Side-chain changes in a minibinder against the tail terminator

The target was the tail terminator, with this sequence: MSEHRMTITIGPLTCVFGNHNKAMGLKLHFHTAAVFLEYSVPVSGVQTAKHWGGHGFPSFEATNDALRDRVRELTAAPFEDATNEDVAWRLFQALKGFRHGSWDRYGGDYRLIGLDLDVVGVPDSIGHDDGTTRYTIKETS

The starting binder, and first template, had this sequence: MSKKKQELVKKLAEAGAKELRGEPEITNEAIMEVHKEYVKIGDEVGDWTIPTRAINLVLKMLY

Backbone model:
């Protein structure tokens, strides 16, 4: 039997970001978005063994706050020469390096395996409703 | 979006455009500073589309 793993989805992590795309002639513009993160974690680390005081995963509130803050740090500067697809990819790659200190209790084997970037359709004028676009990245292995 | 929020967006954009036109050079850093102030207002109002609407309107007014 292989080790069992749990999938944990974190979000919405609300942010705003700016980007431009010189190749398409698009000047700097801004978006409101929500980020969702999908983590794979080993179930063996979450057992209710009395040695761990019955504690399971770290507090999701603490992990959510730290991840939200990291997303907002990553979006603090505009994304240069980036489509929204590129923004989603850059966020995913950068967030793969994020570690919450409490994760070491479970052997540190928390893996970011997915990201959704939900870009709210906000008219750049006061007239049109543009809907919502979701960009999804999934780790294939 | 409510009429009050539309008026807020307009007011923010007019003020932001005036501030940026007063700069010796309109840099991305200056635009981001204006946007940061709008984000604070969006937090206070509870509507994060307001900063995006306001800053994009500023950019349209400048260019």
């Amino acid at each position: 039997m292989s080790e069992h793993r749990m999938t944990i989805t974190i979000g919405p992590l609300t942010c705003v970001f700016g980007n431009h795309n010189k190749a398409m002639g698009l000047k700097l513009h801004f978006h409101t978005a929500a980020v969702f993160l999908e983590y794979s974690v080993p179930v063996s680390g979450v057992q209710t063994a009395k040695h761990w005081g019955g504690h399971g995963f770290p507090s999701f509130e603490a992990t959510n706050d730290a991840l939200r803050d990291r997303v907002r740090e990553l979006t603090a500067a505009p994304f240069e020469d980036a489509t929204n697809e590129d923004v989603a990819w850059r966020l995913f790659q950068a967030l793969k390096g994020f570690r919450h200190g409490s994760w070491d209790r479970y052997g540190g084997d928390y893996r970011l395996i997915g990201l959704d970037l939900d870009v709210v359709g906000v008219p750049d004028s006061i007239g049109h409703d543009d809907g919502t676009t979701r960009y999804t990245i999934k780790e294939t292995s | 979006m409510s009429k009050k929020k539309q008026e807020l967006v307009k007011k923010l954009a007019e003020a932001g455009a005036k501030e940026l036109r007063g700069e010796p050079e309109i840099t991305n850093e200056a635009i981001m500073e204006v946007h940061k102030e709008y984000v604070k207002i969006g937090d206070e109002v509870g509507d994060w589309t307001i900063p995006t609407r306001a800053i994009n309107l500023v950019l349209k007014m400048l260019y």

All structures were computed, and each verdict on binding is a prediction from the modelled interface, not a measurement.

Variant 1. R53Y replaced an arginine in the binder's third helix that lay against target V122. The variant was predicted to be a weaker hit than the template. It could not be placed reliably on the target, so there were no new contacts to interpret. Possibly a stiff ring fitted less easily beside this target loop than a long, flexible side chain.

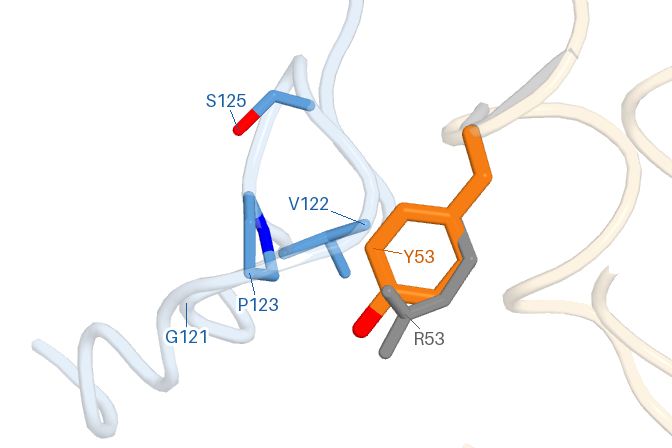
R53Y overlaid on the template's pose, with the old side chain in gray, the new one in orange and target G121, V122, P123 and S125 in blue. Dashes in these pictures mark polar contacts in a single prediction; a bond that most other predictions lack is treated as absent in the text.

Variant 2. Binder N56, in the same helix, touched target F30 and hydrogen-bonded to its backbone. Introducing N56Y brought a decline in predicted binding. Again the modelling gave no trustworthy arrangement of the complex. Tyrosine carries its polar group much farther out than asparagine does, and probably could not make the same backbone bond.

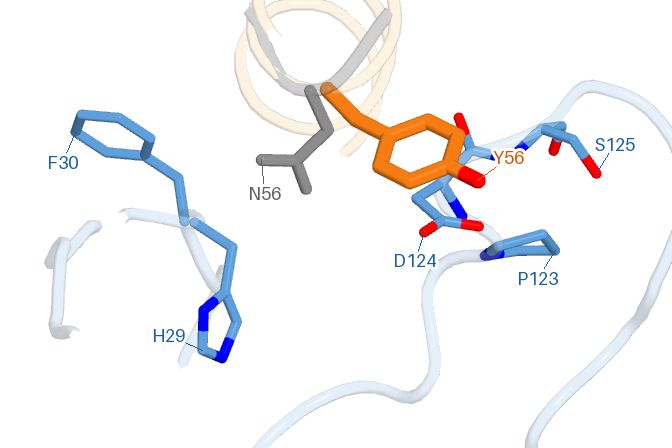
N56Y overlaid on the template's pose, near target H29, F30 and P123 to S125.

Variant 3. W48L shrank a third-helix residue that contacted target T14, C15, V16 and R72 and made a backbone hydrogen bond to target T32. Built into the template, the change tightened predicted binding. Leucine kept all of these contacts except the one with R72, which now formed a salt bridge with binder D43. Removing the bulky ring may have freed the arginine to pair with the acid. W48L was carried forward.

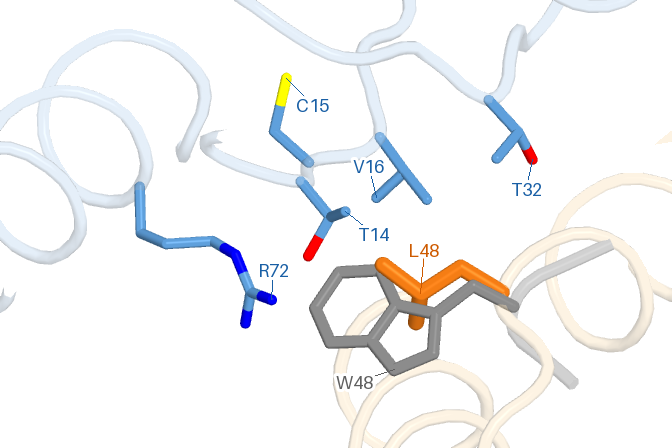
W48L with target T14, C15, V16, T32 and R72.

Variant 4. D43S put serine in place of the second-helix aspartate that paired with target R72. It yielded a binder expected to grip the target less firmly than the template did. S43 made no lasting contact with the target. Short and uncharged, it presumably had no way to replace the attraction between carboxylate and arginine.

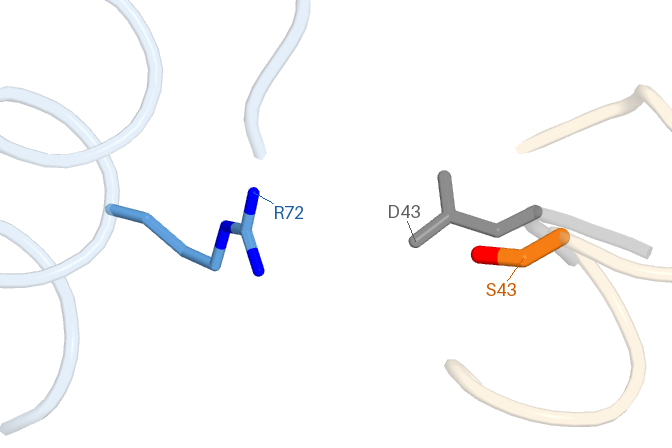
D43S with target R72.

Variant 5. Binder L59, late in the third helix, rested on target F30. With L59P, the modelled complex seemed far more loosely bound, and no dependable pose emerged. Proline lacks the backbone NH needed for helical hydrogen bonding, so the change probably distorted the helix as well as removing a hydrophobic contact.

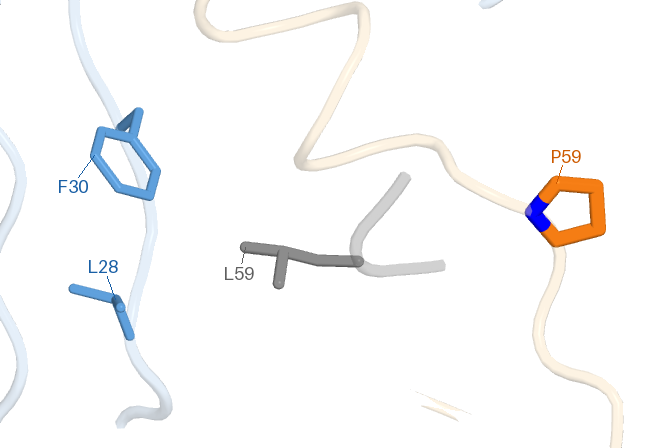
L59P overlaid on the template's pose, near target L28 and F30.

Variant 6. N56V exchanged the asparagine bonded to the backbone of target F30 for a nonpolar residue of similar size. This binder was predicted to be a much weaker hit than the template, and its position on the target was uncertain. Valine's side chain cannot hydrogen-bond, and its branching next to the backbone suits helices poorly. Either could have contributed.

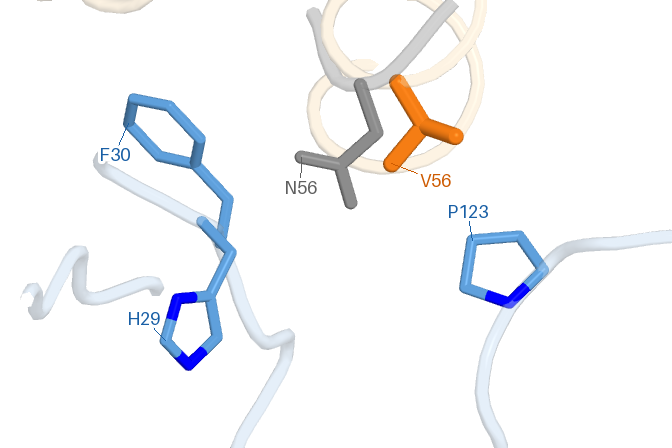
N56V with target H29, F30 and P123.

Variant 7. Binder T52, in the third helix, sat against target F30 and H31 and hydrogen-bonded to target T32. Introducing T52S gave an improvement in computed binding. Serine preserved those interactions, while binder H35 gained a hydrogen bond to the backbone of target V16 and binder P51 settled against the same valine. Dropping a methyl group while keeping the hydroxyl may have let the helices seat closer to the target's strands. T52S joined the template.

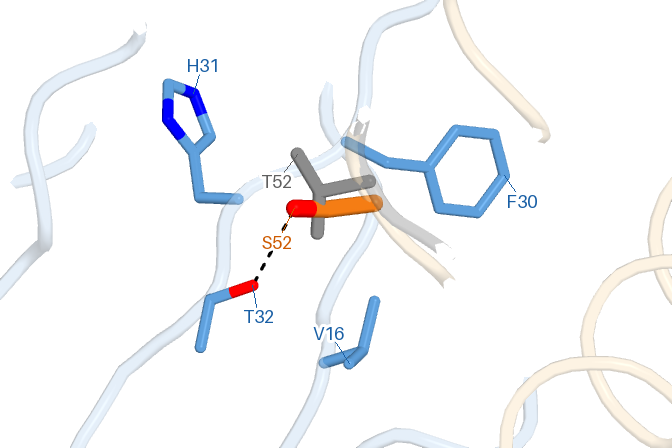
T52S with target V16, F30, H31 and T32.

Variant 8. D43Y swapped the binder's salt-bridge partner for target R72 for a neutral aromatic residue. The resulting binder was predicted to hold the target far less firmly. Tyrosine lay against R72 and hydrogen-bonded to it, and binder N28 picked up target L28, but binder H35, L48 and P51 each lost an interaction with target V16. As with serine, the charge was gone, and the ring's bulk may also have pushed the binder off that strand.

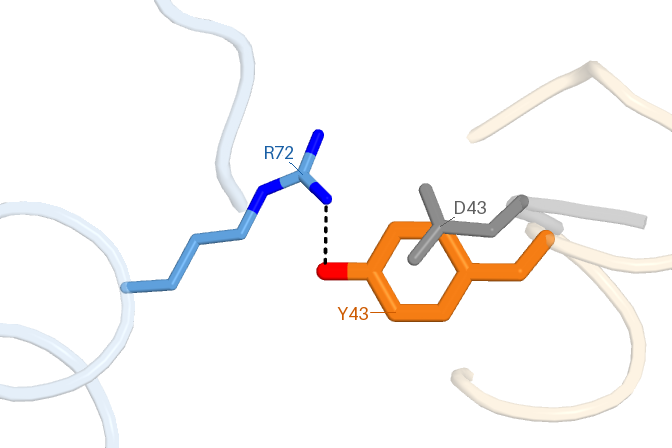
D43Y with target R72.

Variant 9. N56D turned the binder amide that bonded to the backbone of target F30 into a carboxylate of almost the same shape. It yielded a binder with a weaker predicted grip than the template's. The pose shifted, leaving D56 against target V122. The second helix found new contacts, but binder I31 left target F30, and binder M32 left target A77 and P78. A charged aspartate side chain cannot donate a hydrogen bond, which suggests that this site needed a donor.

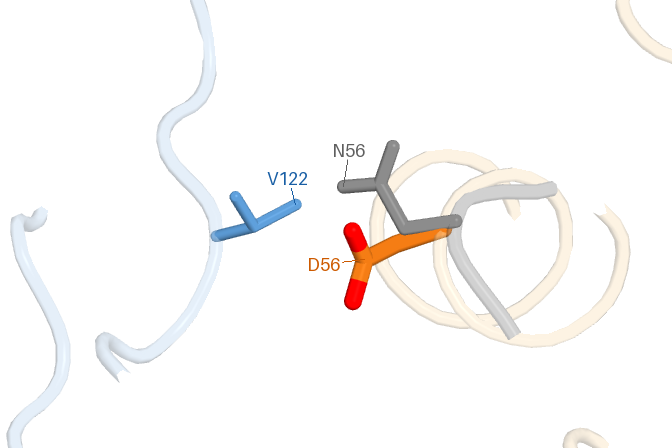
N56D near target V122, with the old binder overlaid on the new pose.

Variant 10. Binder N28, in the second helix, only grazed target L28 and E80. With N28I, the complex seemed more tightly bound in the model. Isoleucine made contact with target P78, whose nonpolar ring was probably a better partner for a hydrocarbon side chain than for an amide. N28I was kept, alongside W48L and T52S.

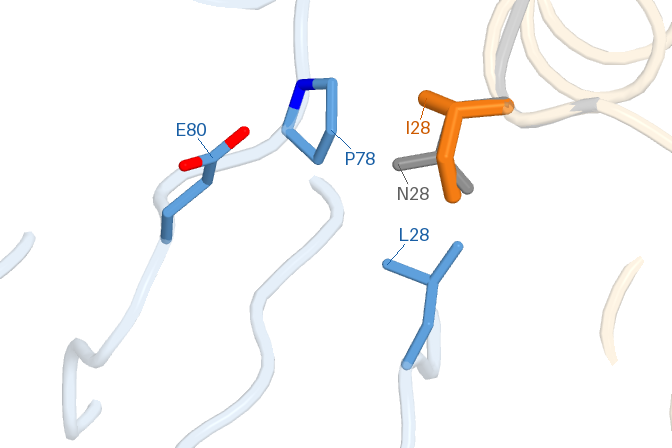
N28I with target L28, P78 and E80.

Variant 11. M32T shortened a second-helix residue that reached target F30, A77 and P78. The variant was predicted to be a hit comparable to the template. The new threonine touched target A76 instead. Binder H35 also met A76 and bonded to its backbone, and binder N56 bonded to target H29, while binder L48 lost target V16. Gains and losses apparently balanced, and the template stayed as it was.

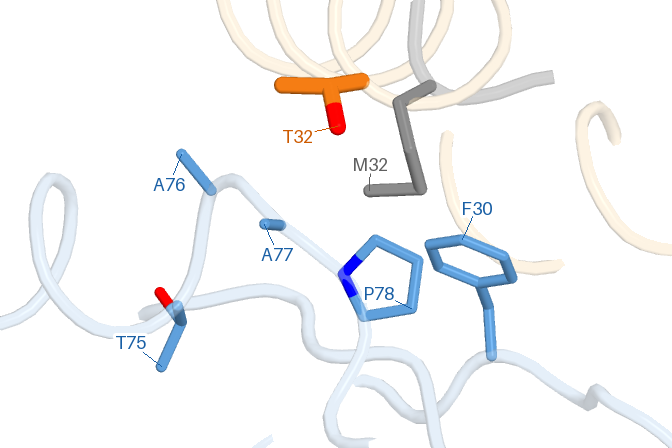
M32T with target F30 and T75 to P78.

Variant 12. Binder T49, in the third helix, leaned on target T32. Introducing T49V, which replaces a hydroxyl with a methyl, led to a steep decline in predicted binding. Valine still touched that threonine, but binder H35 lost its hydrogen bond to the backbone of target V16. These contacts did not fully explain so large an effect, although the site may have preferred a polar group.

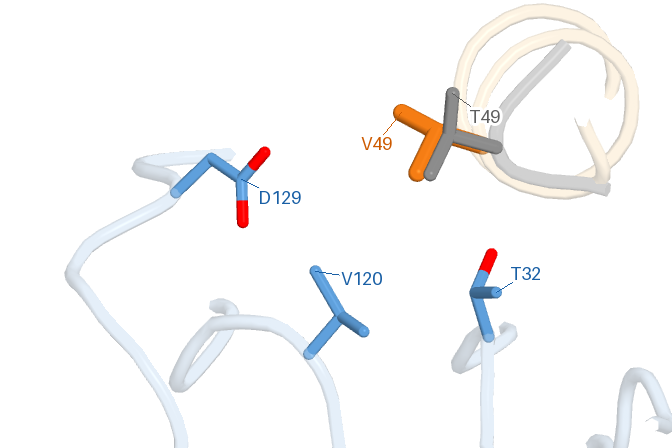
T49V with target T32, V120 and D129.

Variant 13. M32T/I55M/Y63E combined three changes. In the template, M32 touched target F30, A77 and P78, the third-helix I55 touched target F30, and the terminal Y63 had no stable partner. Together, the changes strengthened modelled binding. Binder T32 lay against target A76 and A77, M55 stayed on target F30, and E63 formed a salt bridge with target K27. Binder H35 and K36 also met target A76, with H35 bonding to its backbone. Since M32T alone had made little difference, the gain probably involved the new charge pair, the more flexible methionine or an interplay among the changes. All three were carried forward.

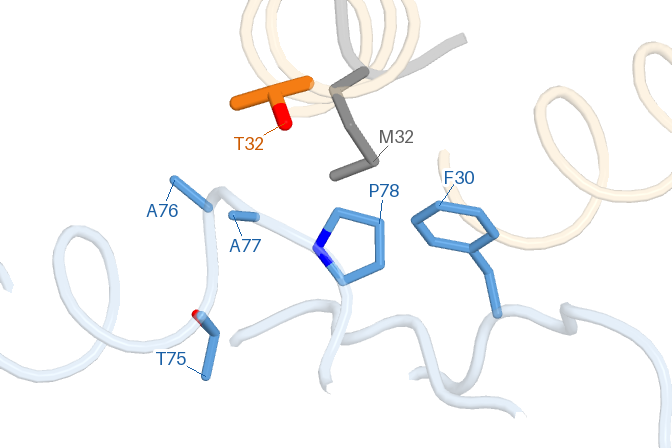
M32T, one of the combined changes, with target F30 and T75 to P78.

Variant 14. D43E lengthened the binder's acidic partner for target R72 by one carbon. It gave a binder expected to grip about as firmly as the template. The salt bridge survived, although binder L48 lost target V16 and binder N56 lost target H29. Set beside the serine and tyrosine variants, this suggested that negative charge mattered more here than exact length. The template retained D43.

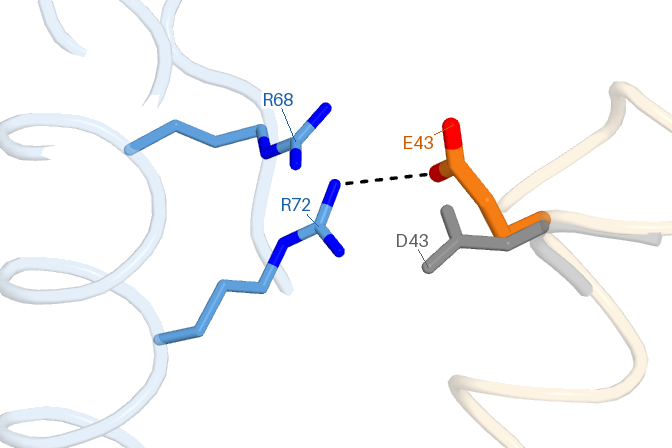
D43E with target R68 and R72.

Variant 15. Binder H35, in the second helix, contacted target V16, F30 and A76 and hydrogen-bonded to the backbones of V16 and A76. With H35I, the computed complex seemed about as tightly bound. Isoleucine kept V16 and F30 without the hydrogen bonds, and binder I31 gained target L28, while binder T32 and K36 came away from the patch around target A76. Nonpolar packing may have compensated for the missing bonds. The change was not adopted.

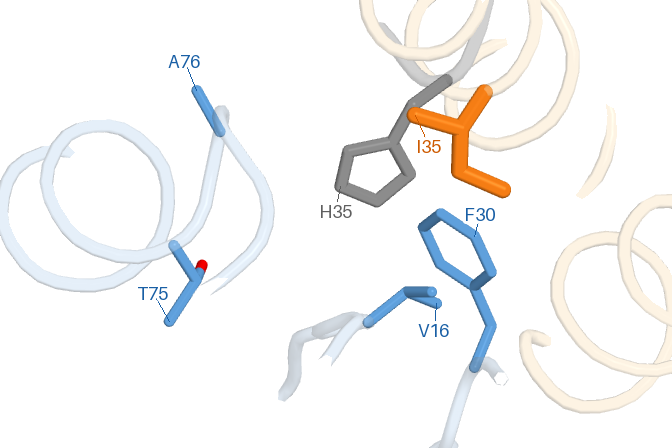
H35I with target V16, F30, T75 and A76.

Variant 16. N56H replaced an asparagine that by now touched target H29, F30 and I126, with hydrogen bonds to H29 and the F30 backbone. The variant was predicted to be a far weaker hit than the template. It docked differently, with H56 against target C15, V16, R72 and T75 and bonded to the backbones of V16 and R72. Histidine can donate a hydrogen bond, so the original site probably also required the size and geometry of asparagine.

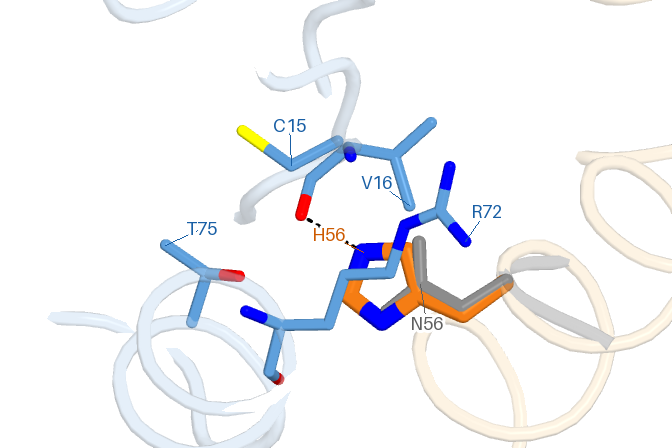
N56H near target C15, V16, R72 and T75, with the old binder overlaid on the new pose.

Variant 17. Binder R53 only brushed target V122 and P123 in this template. Introducing R53P produced a large drop in expected binding. Proline touched P123, but the pose shifted: binder T32 lost target A76, H35 lost its bond to that alanine's backbone, and binder V39 lost target R72. A proline within the third helix probably bent it, disturbing contacts well beyond its own.

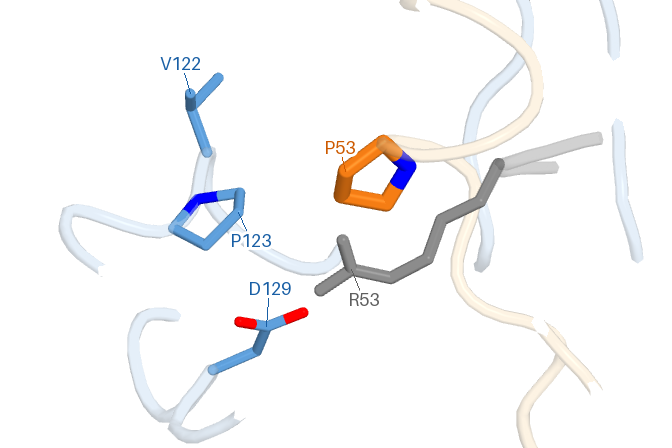
R53P with target V122, P123 and D129.

Variant 18. H35Y placed a larger ring where the binder's histidine met target V16, F30 and A76. Built into the template, it left predicted binding about the same. Tyrosine kept those neighbours and bonded to the backbones of target V16 and T75. Binder I31 gained target L28, binder T32 traded target A76 for P78, and binder V39 lost target R72. The site seemed to accept different side chains that covered V16 and F30. The template retained H35.

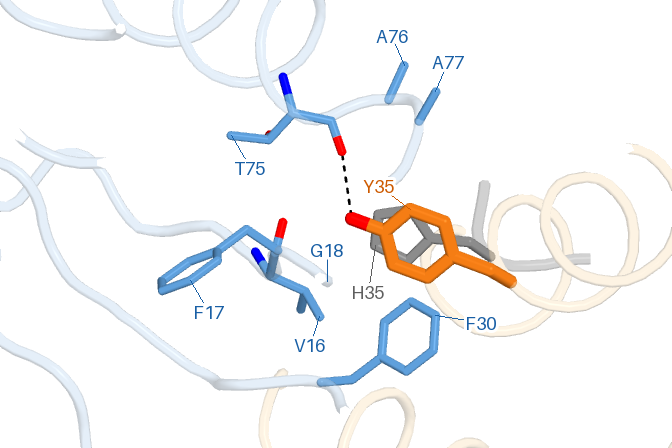
H35Y with target V16, F30, T75, A76 and their neighbours.

The best design overall was variant 13, which carried N28I/M32T/W48L/T52S/I55M/Y63E. Its interface was modelled with confidence, and it was predicted to bind far better than the starting design.

Its sequence was: MSKKKQELVKKLAEAGAKELRGEPEITIEAITEVHKEYVKIGDEVGDLTIPSRAMNLVLKMLE

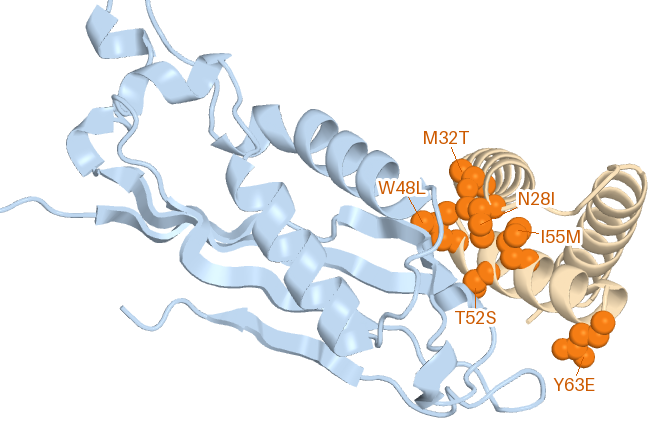
The whole final complex, with the target in pale blue, the binder in pale orange and the side chains that differ from the start as orange spheres.

The predictions favored a binder whose second and third helices covered the hydrophobic strand residues V16 and F30 of the target. Binder I31, M55 and L59 gathered on F30, binder V39, L48 and P51 on V16, and binder H35 spanned both. Leucine did better than tryptophan at binder position 48, while position 35 accepted histidine, isoleucine or tyrosine. Isoleucine was preferred to asparagine at position 28, although its contact with target P78 did not persist in the final model.

Around that core, the predictions favored closely matched polar groups on the binder: serine at 52 to bond with target T32, asparagine at 56 for target H29 and the F30 backbone, and either acid at 43 for target R72. Glutamate at 63, paired with target K27, was favored as part of a set with binder T32 and M55. The changes to avoid were removing the charge at 43, replacing N56, and placing valine at 49, tyrosine at 53, or proline at 53 or 59.